Q: What is the target, and where is the site?

A: It is translation initiation factor SUI1 from Nitratifractor, possibly a single domain. The site consists of helices and neighboring loops.

Q: The target sequence is: MFEIGAKIDAGWSSDNKQKKKSKSSEDALPPEKHTLKIRLEKRRGKWVTLCSPFRLPREEKSRLLSSLKKELGCGGTFKEETLELQGKRSEELRQALKQRGFSKTN

The starting nanobody, numbered sequentially rather than by an antibody scheme, is: QVQLVESGGGSAQPGGSLRLSCAVSGSLNDDFIMGWFRQAPGKQRELVARIFRLLGFPNYADSVKGRFTISRDNGWNTVYLQSNSLKPEDSAVYYCNVVEILPTPGGEDNYWGQGTQVTVSS

Predicted structure:
């Protein structure tokens, strides 16, 4: 979203308190510029599939997570730059990410 | 079902511009890719540009980078291709395409418009 204060052209005093852009928006990468590493961990006897590092705004992480959970039929979460999915889903995750433009994975 | 209707094709001189539009109607989930392909006589259909719902990120064929710009309205009801610095080799039928990613592993549906002719005189 563009900052409205930047549209002031008529000699308006510039005492506006400007909001910083979200750090996740400023640090976001296009999907094909991501280099993602997928790995498995065993936690309390159950497998978890992990994928990192994502450089996406918070709302886009939520969209991706919701989409992947529906597609793969599993629970999951994002913790900072790491996607975590229940179960052993390395290949399924790799293909789902590729469909969405994330072409560089291990 | 998704329906696509292209418009904005026609004739141009070399170096000219055309703006293509694709009206997108029907039920579309939130996980898709919109794009433009083209096909010249005797050639295979080729990708020109696409834009991912994720981030709204555009992607271009090398042959059009810097000359063509894909865009869309805020609601994703229309996708555009601004085609500048046109060359005779850009002459083709241009097709709008939507790939809808389904909530099943590897699943997707492809939708195509009927095409709009772009002719750049030599």
């Amino acid at each position: 979203m563009f900052e409205i204060g930047a549209k002031i052209d008529a000699g308006w005093s510039s005492d506006n308190k400007q909001k910083k852009k979200s750090k996740s928006s400023e640090d976001a990468l296009p999907p094909e510029k991501h280099t993602l590493k997928i790995r498995l961990e065993k936690r309390r006897g159950k497998w978890v599939t992990l994928c990192s590092p994502f450089r996406l705004p918070r709302e886009e992480k939520s969209r991706l997570l919701s989409s992947l959970k529906k597609e793969l039929g599993c629970g999951g979460t994002f913790k900072e730059e790491t996607l975590e999915l229940q179960g052993k889903r390395s290949e399924e995750l790799r293909q789902a990410l590729k469909q969405r433009g994330f072409s560089k994975t291990n | 079902q998704v329906q696509l209707v292209e418009s904005g094709g026609g004739s141009a001189q070399p170096g000219g511009s055309l703006r293509l539009s694709c009206a997108v109607s029907g039920s579309l989930n939130d996980d898709f890719i919109m794009g433009w392909f083209r096909q010249a006589p005797g050639k295979q259909r080729e990708l020109v540009a696409r834009i991912f719902r994720l981030l709204g990120f555009p992607n271009y064929a090398d042959s059009v980078k810097g000359r063509f710009t894909i865009s869309r309205d805020n609601g994703w009801n229309t996708v555009y291709l601004q085609s500048n610095s046109l060359k005779p080799e850009d002459s083709a039928v241009y097709y709008c395409n939507v790939v809808e990613i389904l909530p099943t592993p590897g699943g997707e549906d492809n939708y195509w418009g009927q095409g709009t002719q772009v002719t750049v005189s030599s």

How should I read the outcomes?

A: All structures and outcomes here are computational predictions, and real binding may differ. Each round is compared with the parent sequence, the best design so far.

Q: The first round makes F52→L, F57→Y and P103→K. In the binder's CDR2, F52 rests on target R100 and G101, and F57 on target P30, P31 and E32. In CDR3, P103 meets target K70. Good or bad for predicted binding?

A: Bad. No reliable pose emerges, so the parent stays. A smaller side chain at 52 or a lysine facing target K70 could be responsible, but the edits cannot be separated.

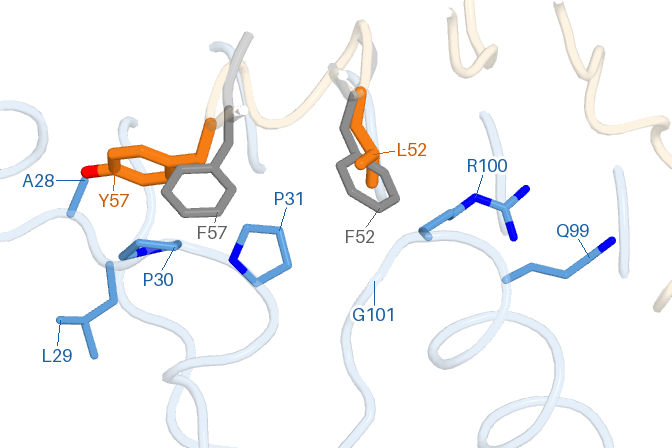
F57→Y and F52→L near target P30, P31, R100 and G101, with old side chains gray, new ones orange and target residues blue. Only one of the repeated predictions is pictured each time, with dashes for its possible hydrogen bonds; a bond that most other predictions lack is treated as absent in the text.

Q: Next come P58→T in CDR2, and E108→Q and D109→Y in CDR3. Only E108 has a steady contact, a hydrogen bond to target Q99. What is the expected affinity change?

A: A large increase, and all three edits enter the parent sequence. Q108 keeps the bond, T58 grazes target E32, and Y109 has no steady partner.

The pose shifts: binder L54 gains a backbone hydrogen bond to target R63 and packing on S67, while binder P105 settles against target L72. Binder L55 loses its backbone bond to target E60, but binder R53 no longer sits near the like charge of target R63. These changes may explain the gain, though no single edit can take credit.

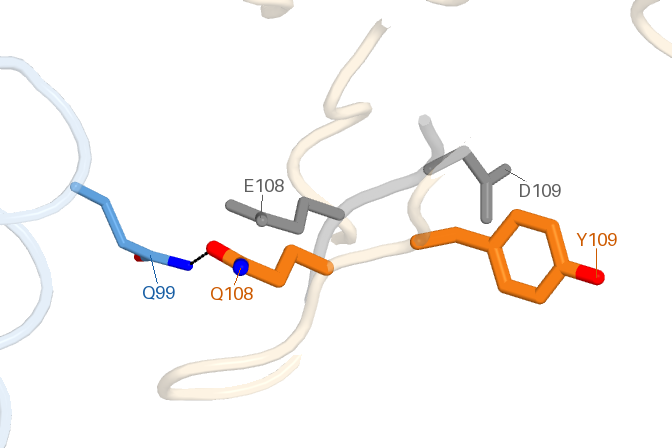
E108→Q and D109→Y, with target Q99.

Q: In CDR1, D31 hydrogen-bonds to target S67 and forms a salt bridge with target R100. Would you classify D31→G as affinity-enhancing, affinity-reducing or neutral?

A: Strongly affinity-reducing, by prediction. The binder adopts a different pose, with G31 just brushing target Q99. The lost carboxylate probably served as an anchor.

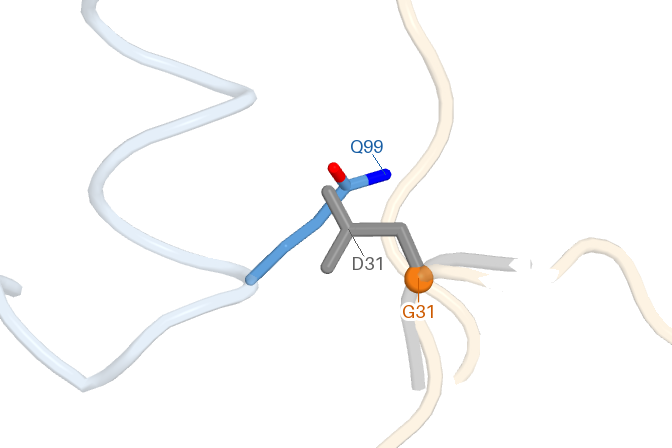
D31→G, with target Q99.

Q: Now take I33→T, Q108→K and Y109→D. Binder I33 in CDR1 grazes target Q99, Q108 hydrogen-bonds to it, and Y109 has no steady contact. A help, a hindrance or neither?

A: A large predicted hindrance. None of the new residues holds a contact. As the pose shifts, binder L102 gains packing on target K70 and E71, but binder F52 leaves target G101, and binder P105 leaves target L72 and E92. Losing the Q99 bond may contribute.

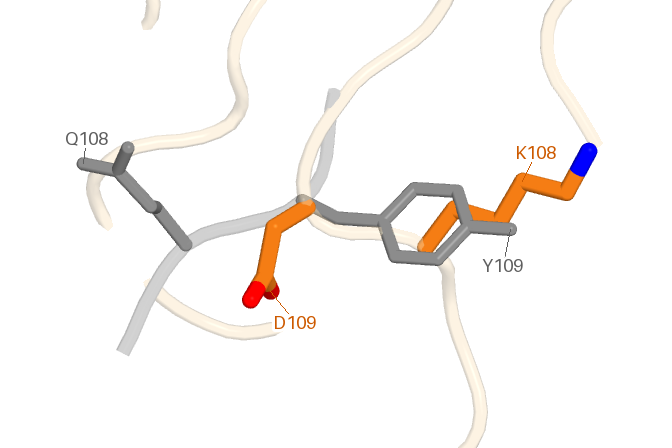
Q108→K and Y109→D, with no target residue close enough to draw.

Q: What about F57→Y alone? In the parent sequence, F57 lies against target P31. Good or bad for binding?

A: Good, the prediction says, and it is carried forward. Y57 packs against target P30, P31 and E60, and hydrogen-bonds to E60. Tyrosine seems to suit this patch by offering a ring to the prolines and a hydroxyl to the glutamate. The first round's setback therefore more likely came from the other edits.

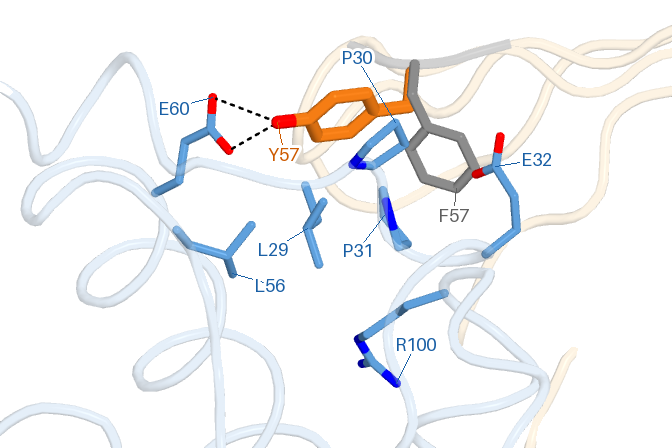
F57→Y, with target P30, P31 and E60.

Q: This round combines F52→V, I101→E and G107→K. F52 covers target R100 and G101. In CDR3, I101 lies on target Q99 and R100, and G107's backbone hydrogen-bonds to Q99. How is affinity expected to change?

A: A large decrease, with no dependable pose. Three contacts with one short target stretch are disturbed together, and any could matter.

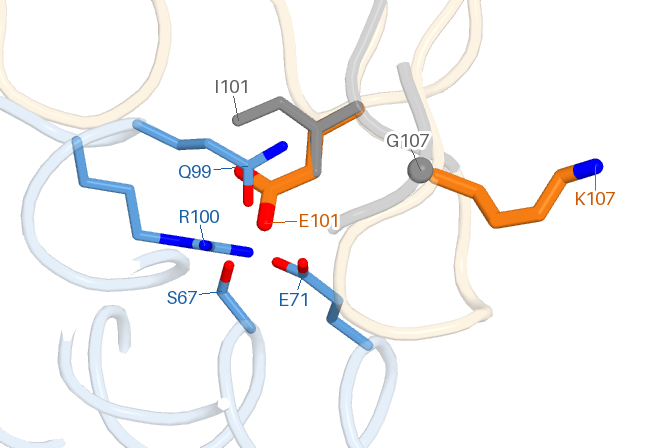
I101→E and G107→K, with target E71, Q99 and R100.

Q: L55 in CDR2 rests against target E60. How does the prediction classify L55→Y?

A: Strongly affinity-reducing. Y55 reaches target P31, E60 and F102, yet the parent's backbone-to-backbone hydrogen bond between binder T104 and target E71 disappears. The bulkier ring may unsettle the fit elsewhere, so touching more residues need not help.

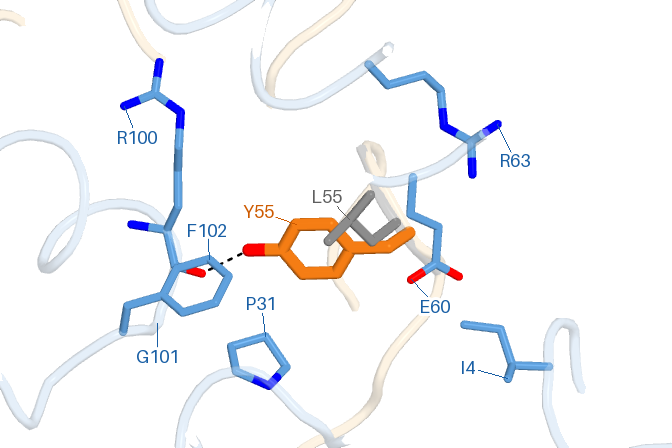
L55→Y, with target P31, E60 and F102.

Q: Consider D31→N, Y57→L and L102→F. D31 engages target S67 and R100, Y57 engages target P30, P31 and E60, and L102 in CDR3 grazes target E71. What is your verdict?

A: A major hindrance to predicted binding, leaving no credible pose. Asparagine lacks the charge for a salt bridge, and leucine lacks tyrosine's ring and hydroxyl. Either loss is a plausible cause, and F102's part is unknown.

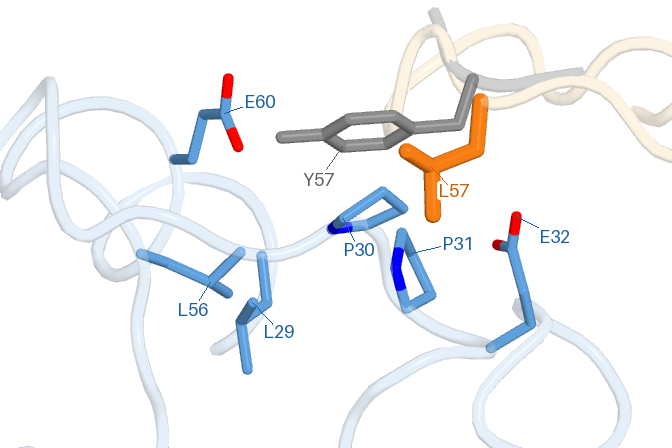
Y57→L, with target P30, P31 and E60.

Q: Then D31→Q, L55→I and T104→P. D31 pairs with target S67 and R100, L55 touches target E60, and T104 in CDR3 bonds to target E71's backbone. Good or bad?

A: Very bad for predicted binding, and the binder cannot be placed reliably. Glutamine removes the charge, isoleucine branches nearer the backbone, and proline lacks a backbone NH. Any of these might contribute.

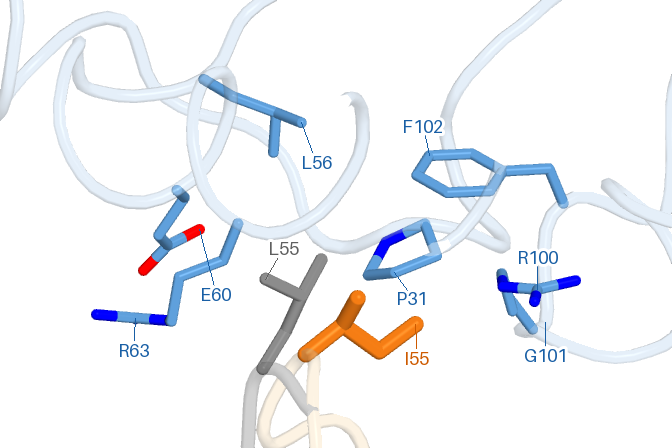
L55→I, with target L56, E60 and R63.

Q: The backbone of G106 in CDR3 hydrogen-bonds to target E71. What affinity change is expected from G106→Y?

A: A steep decrease, with no trustworthy pose. The loop may need glycine's small size or flexibility to approach E71.

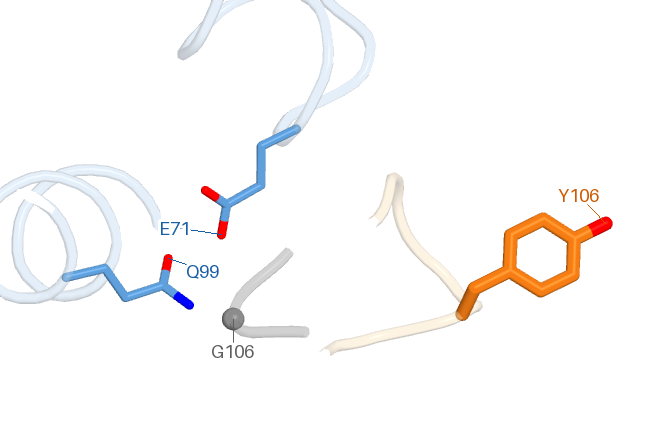
G106→Y, with target E71 and Q99.

Q: And G106→P, at that same contact with target E71? Enhancing, reducing or neutral?

A: Strongly affinity-reducing in the prediction, again without a settled pose. Proline is much smaller than tyrosine, but both restrict the backbone more than glycine, suggesting that loop shape matters.

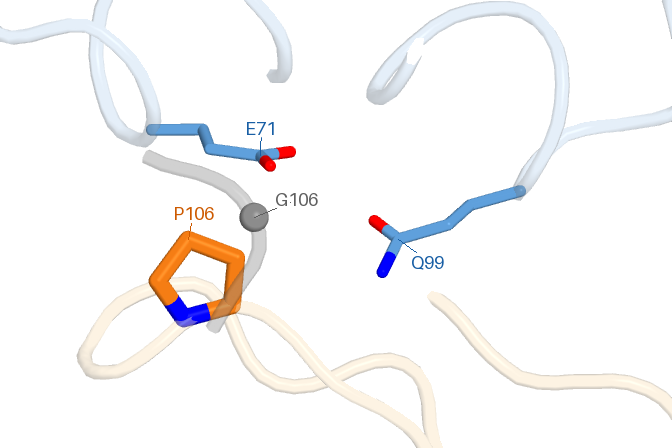
G106→P, with target E71 and Q99.

Q: Next are D31→N, F52→N and Q108→S. D31 contacts target S67 and R100, F52 covers target R100 and G101, and Q108 bonds to target Q99. Help, hindrance or neither?

A: A severe predicted hindrance, and the pose is unresolved. Target R100 loses both its charged partner and its aromatic neighbor, while serine may be too short to reach Q99. Their separate effects are unknown.

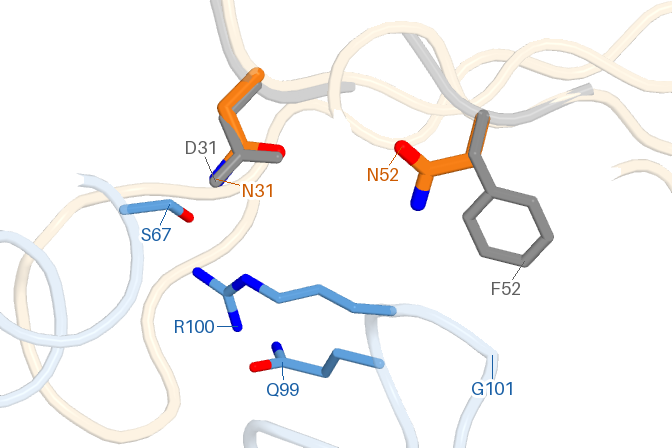
F52→N and D31→N, with target S67, R100 and G101.

Q: P105 in CDR3 nestles against target L72 and E92. Is P105→S good or bad for predicted binding?

A: Very bad, with no convincing pose. Proline probably supplies both a nonpolar surface for L72 and stiffness for the loop, and serine offers neither.

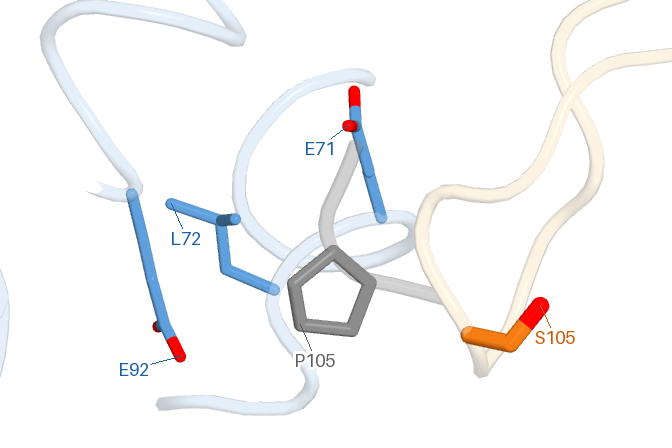
P105→S, with target L72 and E92.

Q: Q108→E restores the starting residue where Q108 hydrogen-bonds to target Q99. What is the expected affinity change?

A: A large decrease. The Q99 bond survives, but the pose shifts and binder T104 loses its backbone bond to target E71. A negative charge may sit poorly near target glutamates such as E71. This suggests that Q108 contributed to the second round's gain.

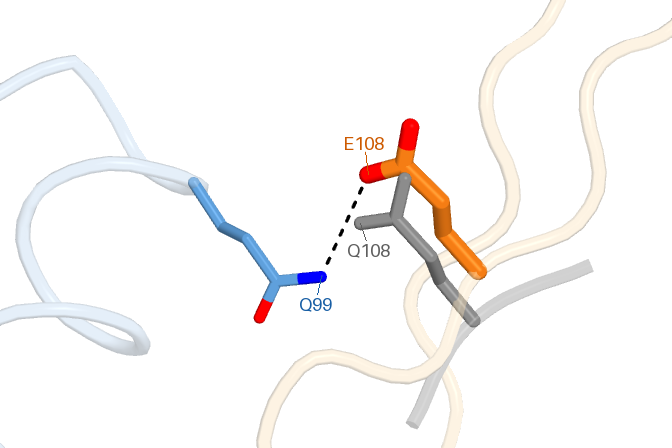
Q108→E, with target Q99.

Q: Take Y57→E, T58→D and L102→F. Y57 packs on target P30 and P31 and bonds to E60, while T58 and L102 skim target E32 and E71, respectively. How would you classify this variant?

A: Strongly affinity-reducing, as modelled, with no reliable placement. Two new acids near target E32 and E60 may be repelled, and the tyrosine ring is gone. Binder F102's share is again unclear.

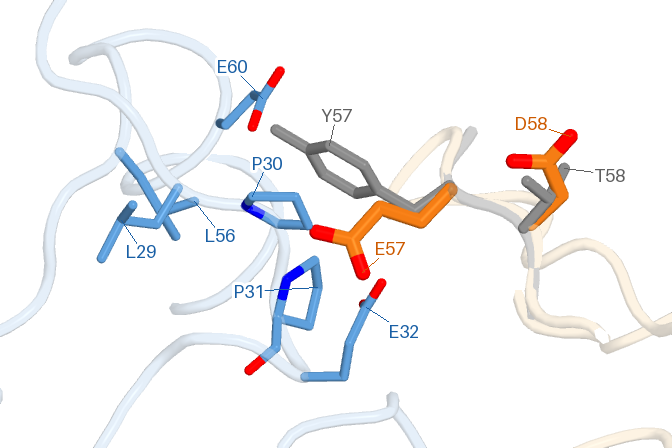
Y57→E and T58→D, with target P31, E32 and E60.

Q: Binder L102 only brushes target E71. What is your verdict on L102→I?

A: A large hindrance to predicted binding. I102 still brushes E71, so its own contact does not explain the result. Binder T104 loses its backbone bond to E71, however, perhaps because isoleucine's branching reshapes the loop.

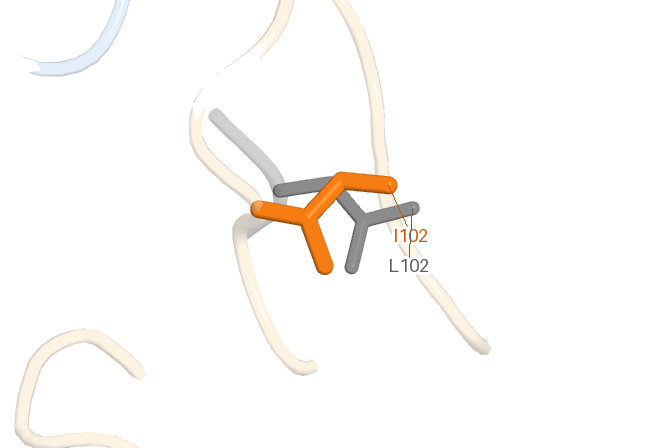
L102→I, with no target residue close enough to draw.

Q: Which design is best overall?

A: The one carrying F57→Y, P58→T, E108→Q and D109→Y. It has a confidently modelled interface and is predicted to bind far better than the start.

Its sequence is: QVQLVESGGGSAQPGGSLRLSCAVSGSLNDDFIMGWFRQAPGKQRELVARIFRLLGYTNYADSVKGRFTISRDNGWNTVYLQSNSLKPEDSAVYYCNVVEILPTPGGQYNYWGQGTQVTVSS

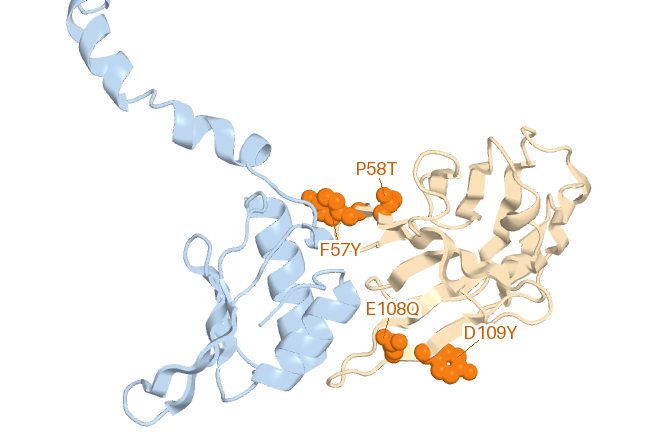
The final complex, with the target pale blue, the binder pale orange and side chains that differ from the start as orange spheres.

Q: What does this target want from a binder?

A: The predictions favor an acidic side chain at binder position 31 for target S67 and R100. In CDR2, they favor tyrosine at 57 for target P30, P31 and E60, and leucine at 55 against E60. Binder L54 packs on target R63, L64 and S67, and binder F52 and I101 flank target R100, although none of those three is tested alone.

In CDR3, they favor preserving the shape that lets T104, G106 and G107 make backbone bonds to target E71 and Q99. That means leucine at 102, proline at 105 against target L72 and E92, and glycine at 106, with neutral glutamine at 108 for Q99.

They argue against removing the charge at 31, adding bulk at 55, placing an acid at 108 and, less certainly, putting acids at 57 and 58. Even a conservative edit in CDR3 can cost a backbone bond and much of the predicted affinity.